Side-chain changes in a minibinder against a BRCT domain-containing protein

Our target is a BRCT domain-containing protein, or possibly one domain of it: MIVGVQGTSSFDDYKVFLRAMGVALSGMPENDEYFYIYSAGPAKVNAMVMEFVNVSEKGMKSRGKKIKMYKVAPSWIAENFSEINYFAFLSKPSESNSKLVSEAQLNNVEVGIFKY

We start from this 69-residue minibinder: MNLDKIVDMAKKVKDADVIIEVLRAFVRLGLLSKEEVKELGSLFKERLKGKVSEENLEKLIKFLEEVSQ

Folding the sequences together gives this model.
Amino acid sequence: MIVGVQGTSSFDDYKVFLRAMGVALSGMPENDEYFYIYSAGPAKVNAMVMEFVNVSEKGMKSRGKKIKMYKVAPSWIAENFSEINYFAFLSKPSESNSKLVSEAQLNNVEVGIFKY
Amino acid sequence: MNLDKIVDMAKKVKDADVIIEVLRAFVRLGLLSKEEVKELGSLFKERLKGKVSEENLEKLIKFLEEVSQ
């Protein structure tokens, strides 16, 4: 399973981030061998992704599965929608969605919009 | 699974419903064994008391008891 993540610069709620990861995990097939998170940042979101990987990595490995973070530019997500199973966008309620949200929807990528 | 890190995650989030959905996925995917679920229940009782609300702690323990059966 390939997950794309993007937050806004003001997003800082780890609880909301974990809700997004719970939704992503709920969509992972039992027989899938990997859970890769391509994070378009910013740095606070990258740090949250890394922490989640650190929580999950031992359990994934014990089942012969891999979990890994990849830091990417937003343009990488836009160029690779065909590889992305789920895209999570993280923002405050007053903020506009990024262009990646509508572009992902147009490319039939499942999108989660998480605002707190 | 690194159970100490799961305890730390639960302390940080302080919202049982968010943690339960992550743990439910871990159980479904086989990432937590029944032994690990039981051990996590003991760790939550020991380490979350006074760190999260009693309501949240009760929800977490009840969930772990249900999935350990």

Every structure and every effect on binding here is computed rather than measured.

The first variant makes the binder substitutions V18T, N56F and S68A, and it is predicted to bind worse than the start, our baseline. In helix 2, V18 lies against target K15, L18 and R19. Threonine keeps those contacts and adds a hydrogen bond to R19, while the other two positions, in helix 4, make no lasting contact. The contacts alone don't explain the loss.

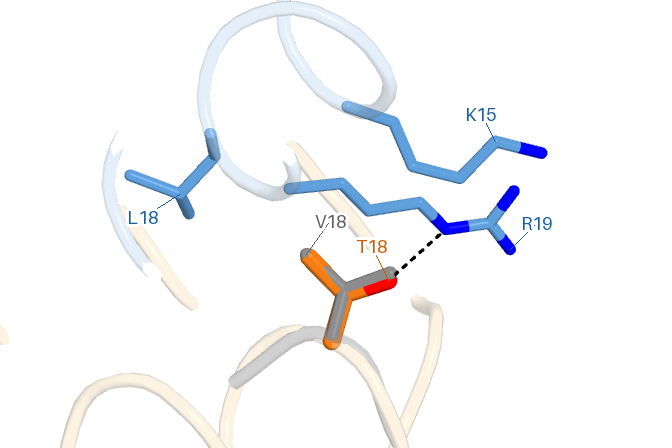
V18T beside target K15, L18 and R19, with the old side chain gray, the new one orange and the target's residues blue. The close-ups each come from a single predicted structure, whose polar contacts are dashed; a bond that most other predictions lack is treated as absent in the text.

V13W with R28H is expected to hurt badly. In the baseline, V13 of helix 1 nestles against target Y14, K15 and L18, and R28 of helix 2 hydrogen-bonds to the target backbone at L25, S26 and M28. The variant cannot be placed reliably on the target. Tryptophan may be too bulky, histidine too short, or both.

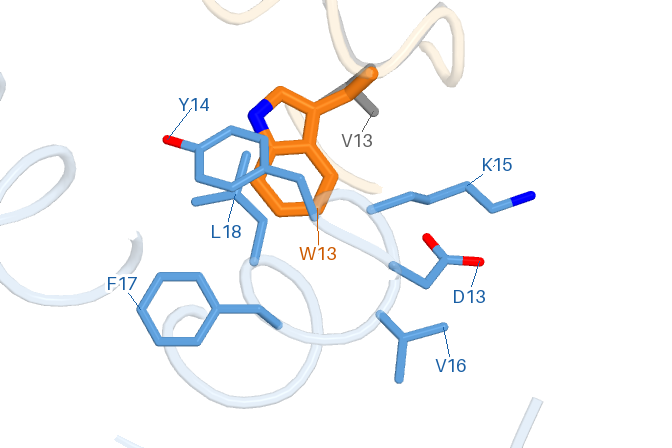
V13W overlaid on the baseline's pose, near target Y14, K15 and L18.

Next come M1Y, V18Q and G30W, together predicted to bind far more weakly. Binder M1 normally rests on target V55, S56 and G59, and the loop residue G30 grazes target R63. No dependable arrangement emerges, so we can only suspect the added rings, or the polar amide replacing valine.

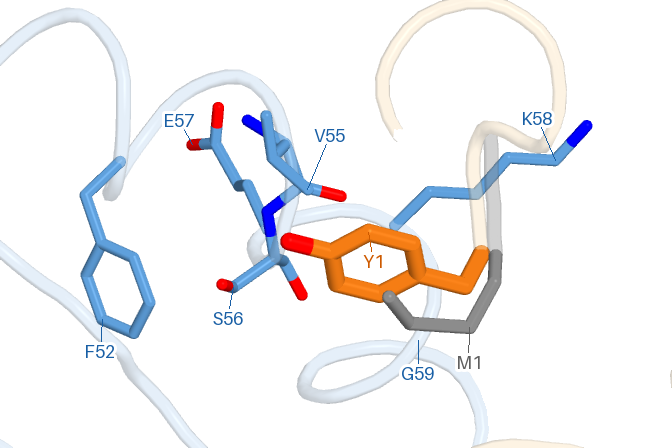
M1Y overlaid on the baseline's pose, near target V55, S56 and G59.

Pairing M1E with L29Y is predicted to diminish binding sharply. L29, at the end of helix 2, ordinarily touches target M28 and E30. Two aliphatic side chains give way to a charge and a ring, but the resulting complex is too uncertain to tell which matters.

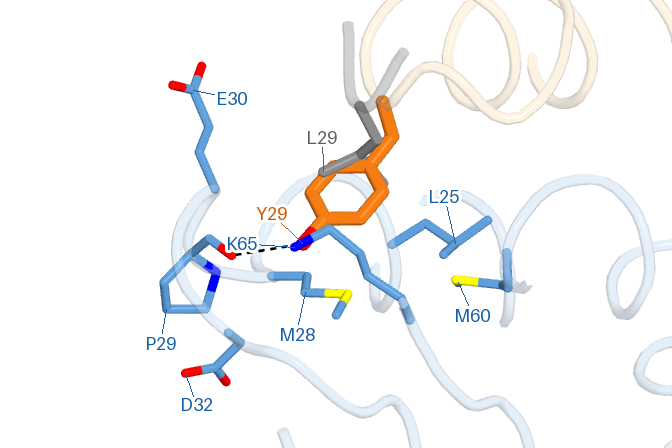
L29Y with target M28, P29, E30 and K65.

The variant with D15E and F26Y is predicted to bind better. In the loop before helix 2, aspartate simply touches target K15, whereas glutamate, one carbon longer, forms salt bridges with K15 and R19. In helix 2, tyrosine preserves phenylalanine's packing against target L25 and S56 and adds a hydrogen bond to S56. Each adds a polar interaction while keeping what was there, and either could account for the gain. Both go into the new baseline.

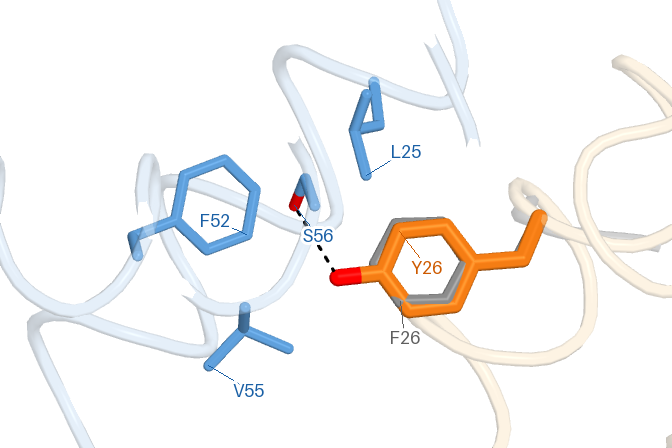
F26Y with target L25, F52, V55 and S56.

From there, K5Q with Y26L is predicted to bind much worse. In the baseline, K5 of helix 1 leans on target V55; in the variant, the binder's position is unresolved. Leucine has neither the ring nor the hydroxyl that Y26 presents to target L25 and S56, a plausible cause, though K5Q may contribute.

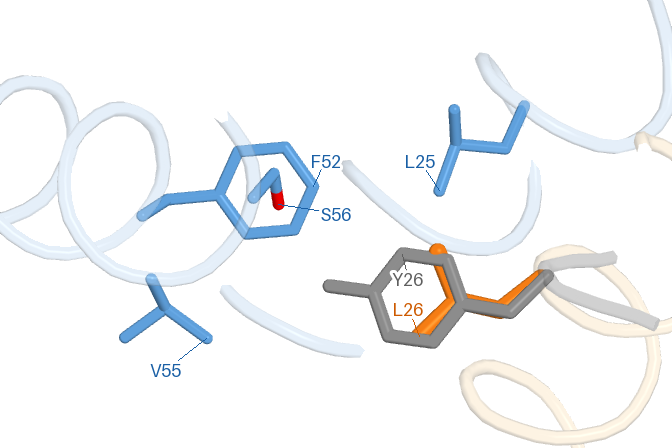
Y26L with target L25, F52, V55 and S56.

M9Q and Y26Q together are expected to hurt greatly. In helix 1, glutamine retains methionine's contacts with target Y14, L18 and V55 and hydrogen-bonds to Y14. At position 26, however, glutamine only skims target L25 and S56. Binder V13 also loses target L18, and binder L31 loses target G59. The missing aromatic ring looks like the likelier problem.

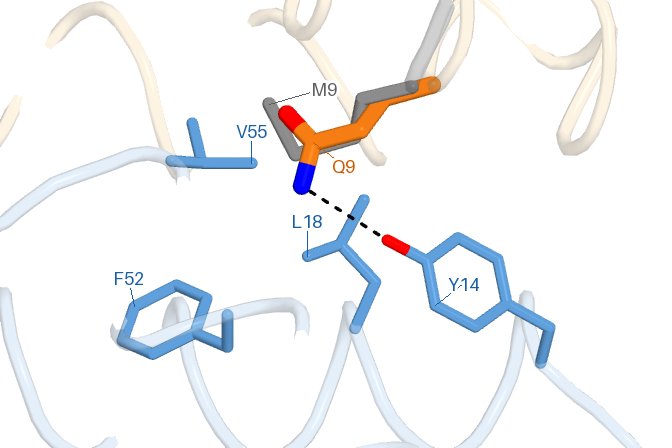
M9Q with target Y14, L18, F52 and V55.

Now take V22L, R28N and L31E, a variant predicted to bind far more weakly. In the baseline, V22 of helix 2 meets target L18, and the loop residue L31 covers target G59, M60 and R63. We have no trustworthy new contacts to read. Crowding at 22, reduced reach at 28 and a charge at 31 are all candidates.

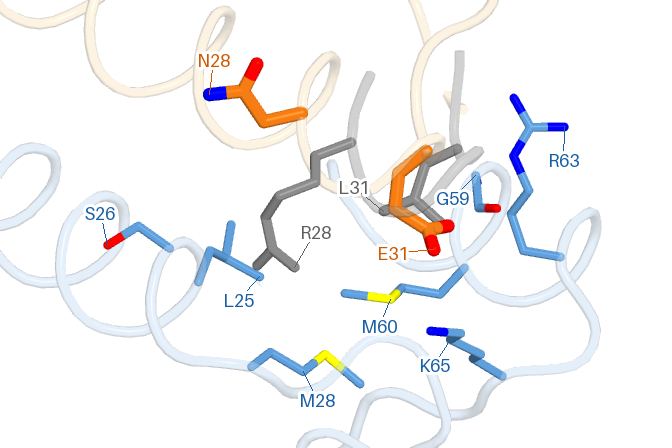
L31E and R28N with target L25, S26, M28, G59, M60 and R63.

Combining M9F, E15S and L31A is predicted to diminish binding substantially. Phenylalanine adds a contact with target E51, and binder E21 gains a salt bridge to target R19. But serine gives up the bridges to target K15 and R19, alanine falls short of target R63, and binder V22 parts from target L18. The losses apparently outweigh the gains.

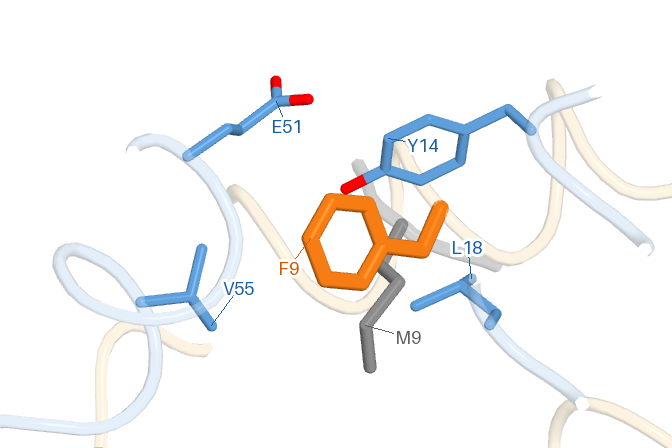
M9F with target Y14, L18, E51 and V55.

With V18R, L29P and L31P, the design is predicted to bind far worse. It finds no convincing position on the target. Arginine would bring positive charge close to target R19, and the prolines may distort the backbone where the two leucines met target M28, G59, M60 and R63.

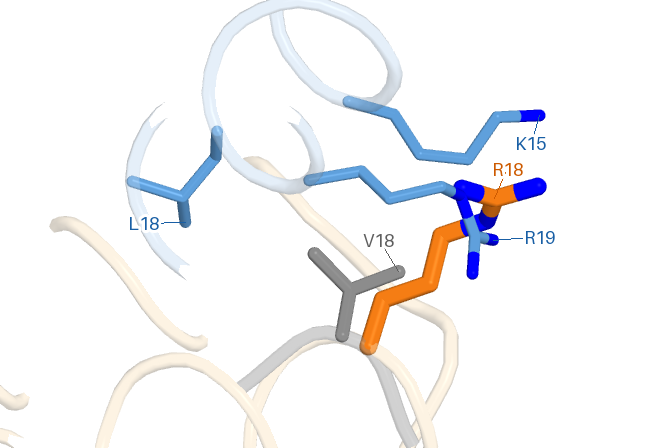
V18R overlaid on the baseline's pose, near target K15, L18 and R19.

M1E plus V18E is expected to hurt considerably. Binder residue 1 trades its contact with target G59 for a salt bridge to K58. Binder E18 bridges to target R19 but no longer touches target L18, and binder E15 loses its own bridge to R19. These new charge pairs seem a poor exchange for nonpolar packing, perhaps because charged groups must shed water to form them.

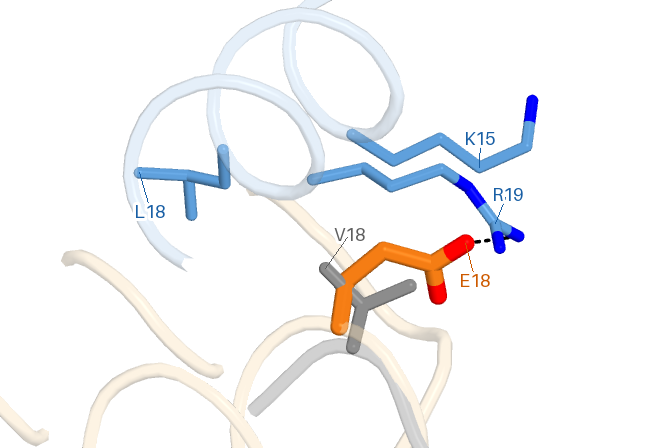
V18E with target K15, L18 and R19.

The variant carrying K5L, K12S and R28H is predicted to bind much more weakly. Leucine still touches target V55. Serine, in helix 1, stays against target Y14 but loses lysine's salt bridge to target E51. Histidine merely brushes target E30, without arginine's hydrogen bonds to the backbone. Two polar anchors disappear at once, and either could be responsible.

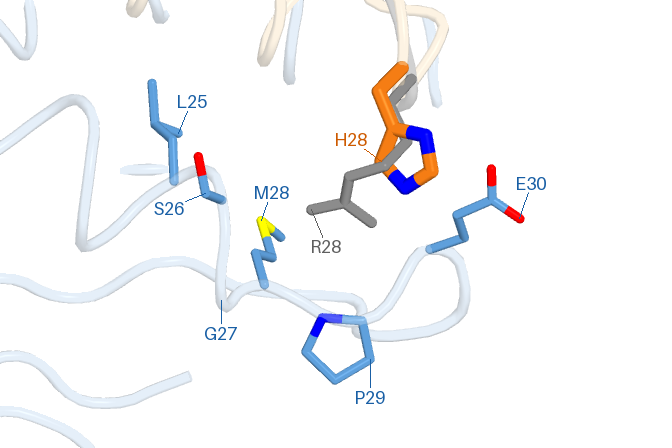
R28H beside the target stretch from L25 to E30.

L29M with G30A is predicted to diminish binding steeply. Methionine extends from target M28 to P29, E30 and K65, and the alanine backbone hydrogen-bonds to target R63, while binder L31 slips off target G59. These contacts do not account for so large a drop. Notice that touching more of the target is no guarantee of a gain.

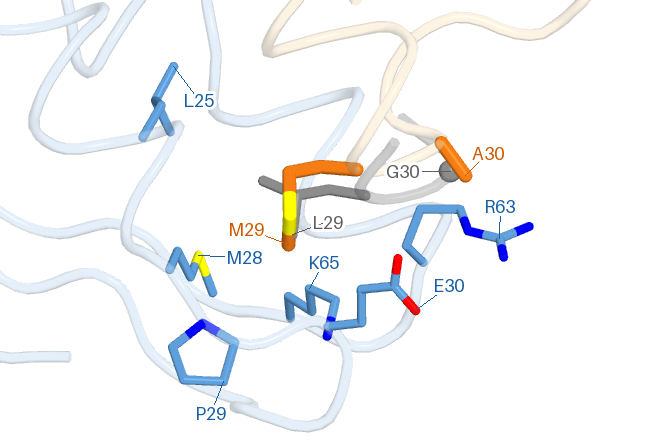
L29M and G30A with target M28, P29, E30, R63 and K65.

Together, K5F, I19M and L32W are expected to hurt severely. Phenylalanine reaches target N54 as well as V55. Position 19, in helix 2, loses its faint touch on target L18, and loop position 32 stays off the target. Elsewhere, binder V13 loses target K15 and binder E15 loses its bridge to target R19, so the harm may be indirect, through shifts in the binder's own packing.

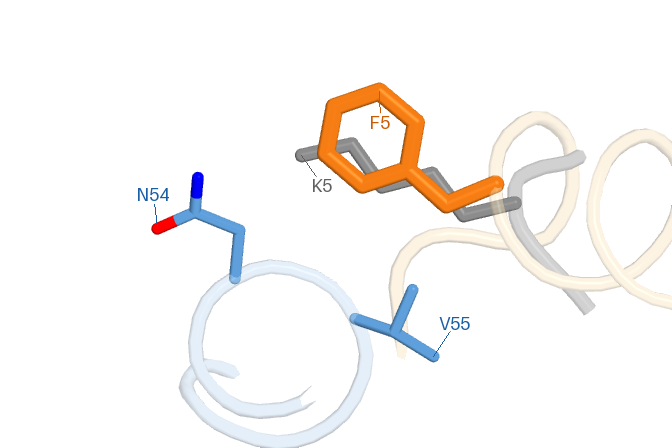
K5F with target N54 and V55.

A variant with K12A and A25L is predicted to bind much worse. Its placement is uncertain, but alanine cannot replace lysine's salt bridge to target E51. And because binder A25, in helix 2, sits directly against target L25, there may be no room for a larger side chain.

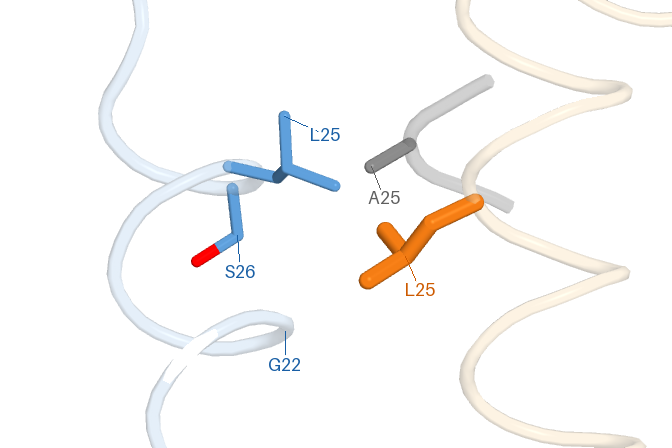
A25L with target G22, L25 and S26.

The set V18I, E21Q and L32M is predicted to boost binding. Isoleucine keeps target L18 and R19 and also reaches K15, offering more surface while staying nonpolar. In helix 2, E21 had no stable contact, whereas neutral glutamine settles against target G22 and V23. Position 32 remains off the interface, and binder E15 loses its bridge to target R19. The added packing plausibly explains the gain, though we cannot single out one substitution. All three join the baseline.

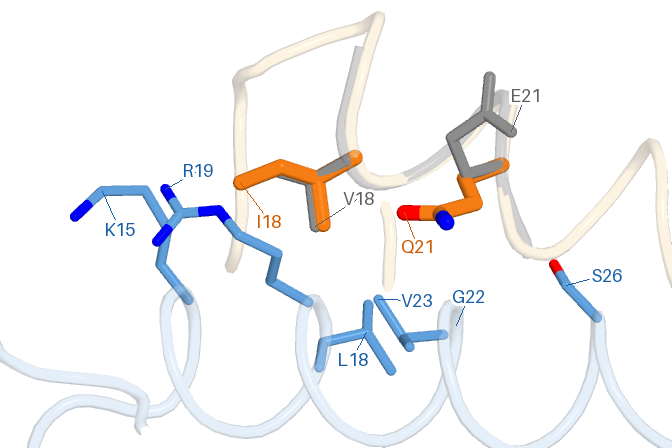
V18I and E21Q with target K15, L18, R19, G22 and V23.

K5M with M9Q is predicted to leave binding essentially unchanged. Methionine at 5 touches target N54 as well as V55. Glutamine at 9 keeps target L18, lets go of V55 and hydrogen-bonds to Y14. Binder N2 and I6 pick up target V55, while binder Y26 loses its hydrogen bond to target S56 and binder L31 loses target G59. Gains and losses may cancel, and the baseline stays. Since M9Q is tolerated here, suspicion for the earlier drop falls further on Y26Q.

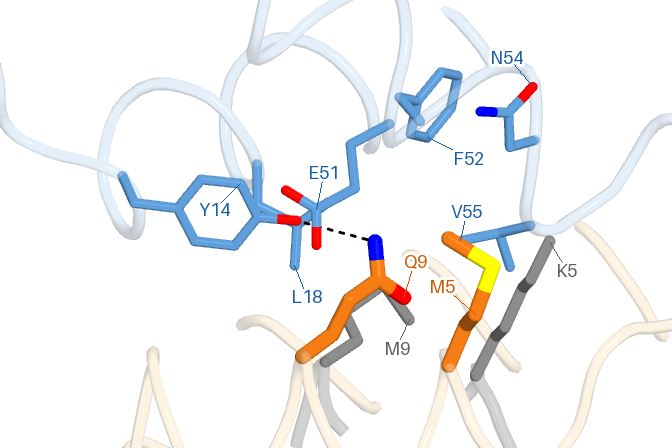
M9Q and K5M with target Y14, L18, N54 and V55.

R28T with L31F is predicted to bind far more weakly. Phenylalanine holds leucine's contacts with target G59, M60 and R63 and adds K65. Threonine, though, hardly reaches target E30 and makes none of arginine's hydrogen bonds to the target backbone, which is the more evident loss.

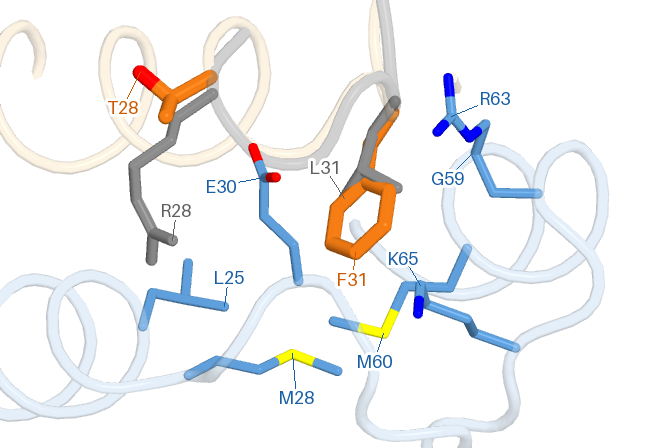
L31F and R28T with target M28, E30, G59, M60, R63 and K65.

The best design therefore carries D15E, V18I, E21Q, F26Y and L32M. Its interface is modelled with confidence, and it is predicted to bind far more tightly than the start: MNLDKIVDMAKKVKEADIIIQVLRAYVRLGLMSKEEVKELGSLFKERLKGKVSEENLEKLIKFLEEVSQ

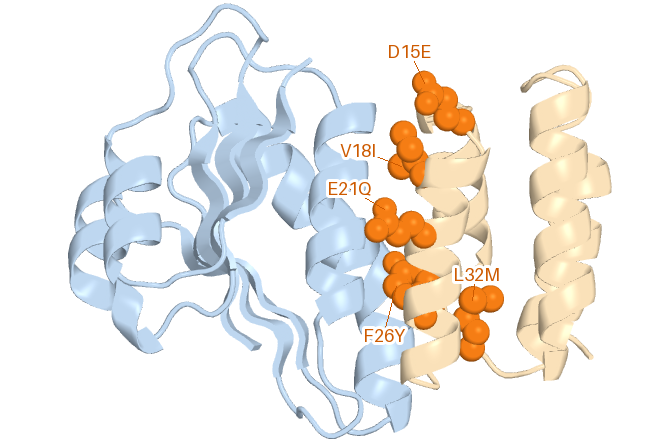
The final complex, with the target pale blue, the binder pale orange and the side chains that differ from the start as orange spheres.

So what does this target want? The substitutions always come in groups, so each preference is an inference. Along binder helix 2, the predictions favor a nonpolar, branched side chain at 18 against target K15, L18 and R19, and glutamine at 21 over target G22 and V23. They favor keeping valine at 22 and alanine at 25, with an aromatic ring at 26 against target L25 and S56. Arginine at 28 appears to anchor the helix to the target backbone, as every variant replacing it is predicted to bind much worse.

Around that helix, the predictions favor binder K12 paired with target E51, a compact V13 beside target Y14, glutamate at 15 near target K15, and the binder's L29, G30 and L31 left intact against target M28, M60 and R63. Binder positions 5 and 9 allow some latitude. What the predictions discourage is a polar or charged residue at 18, losing the ring at 26, shortening 12 or 28, adding bulk at 13 or 25, and giving up nonpolar packing for a new salt bridge.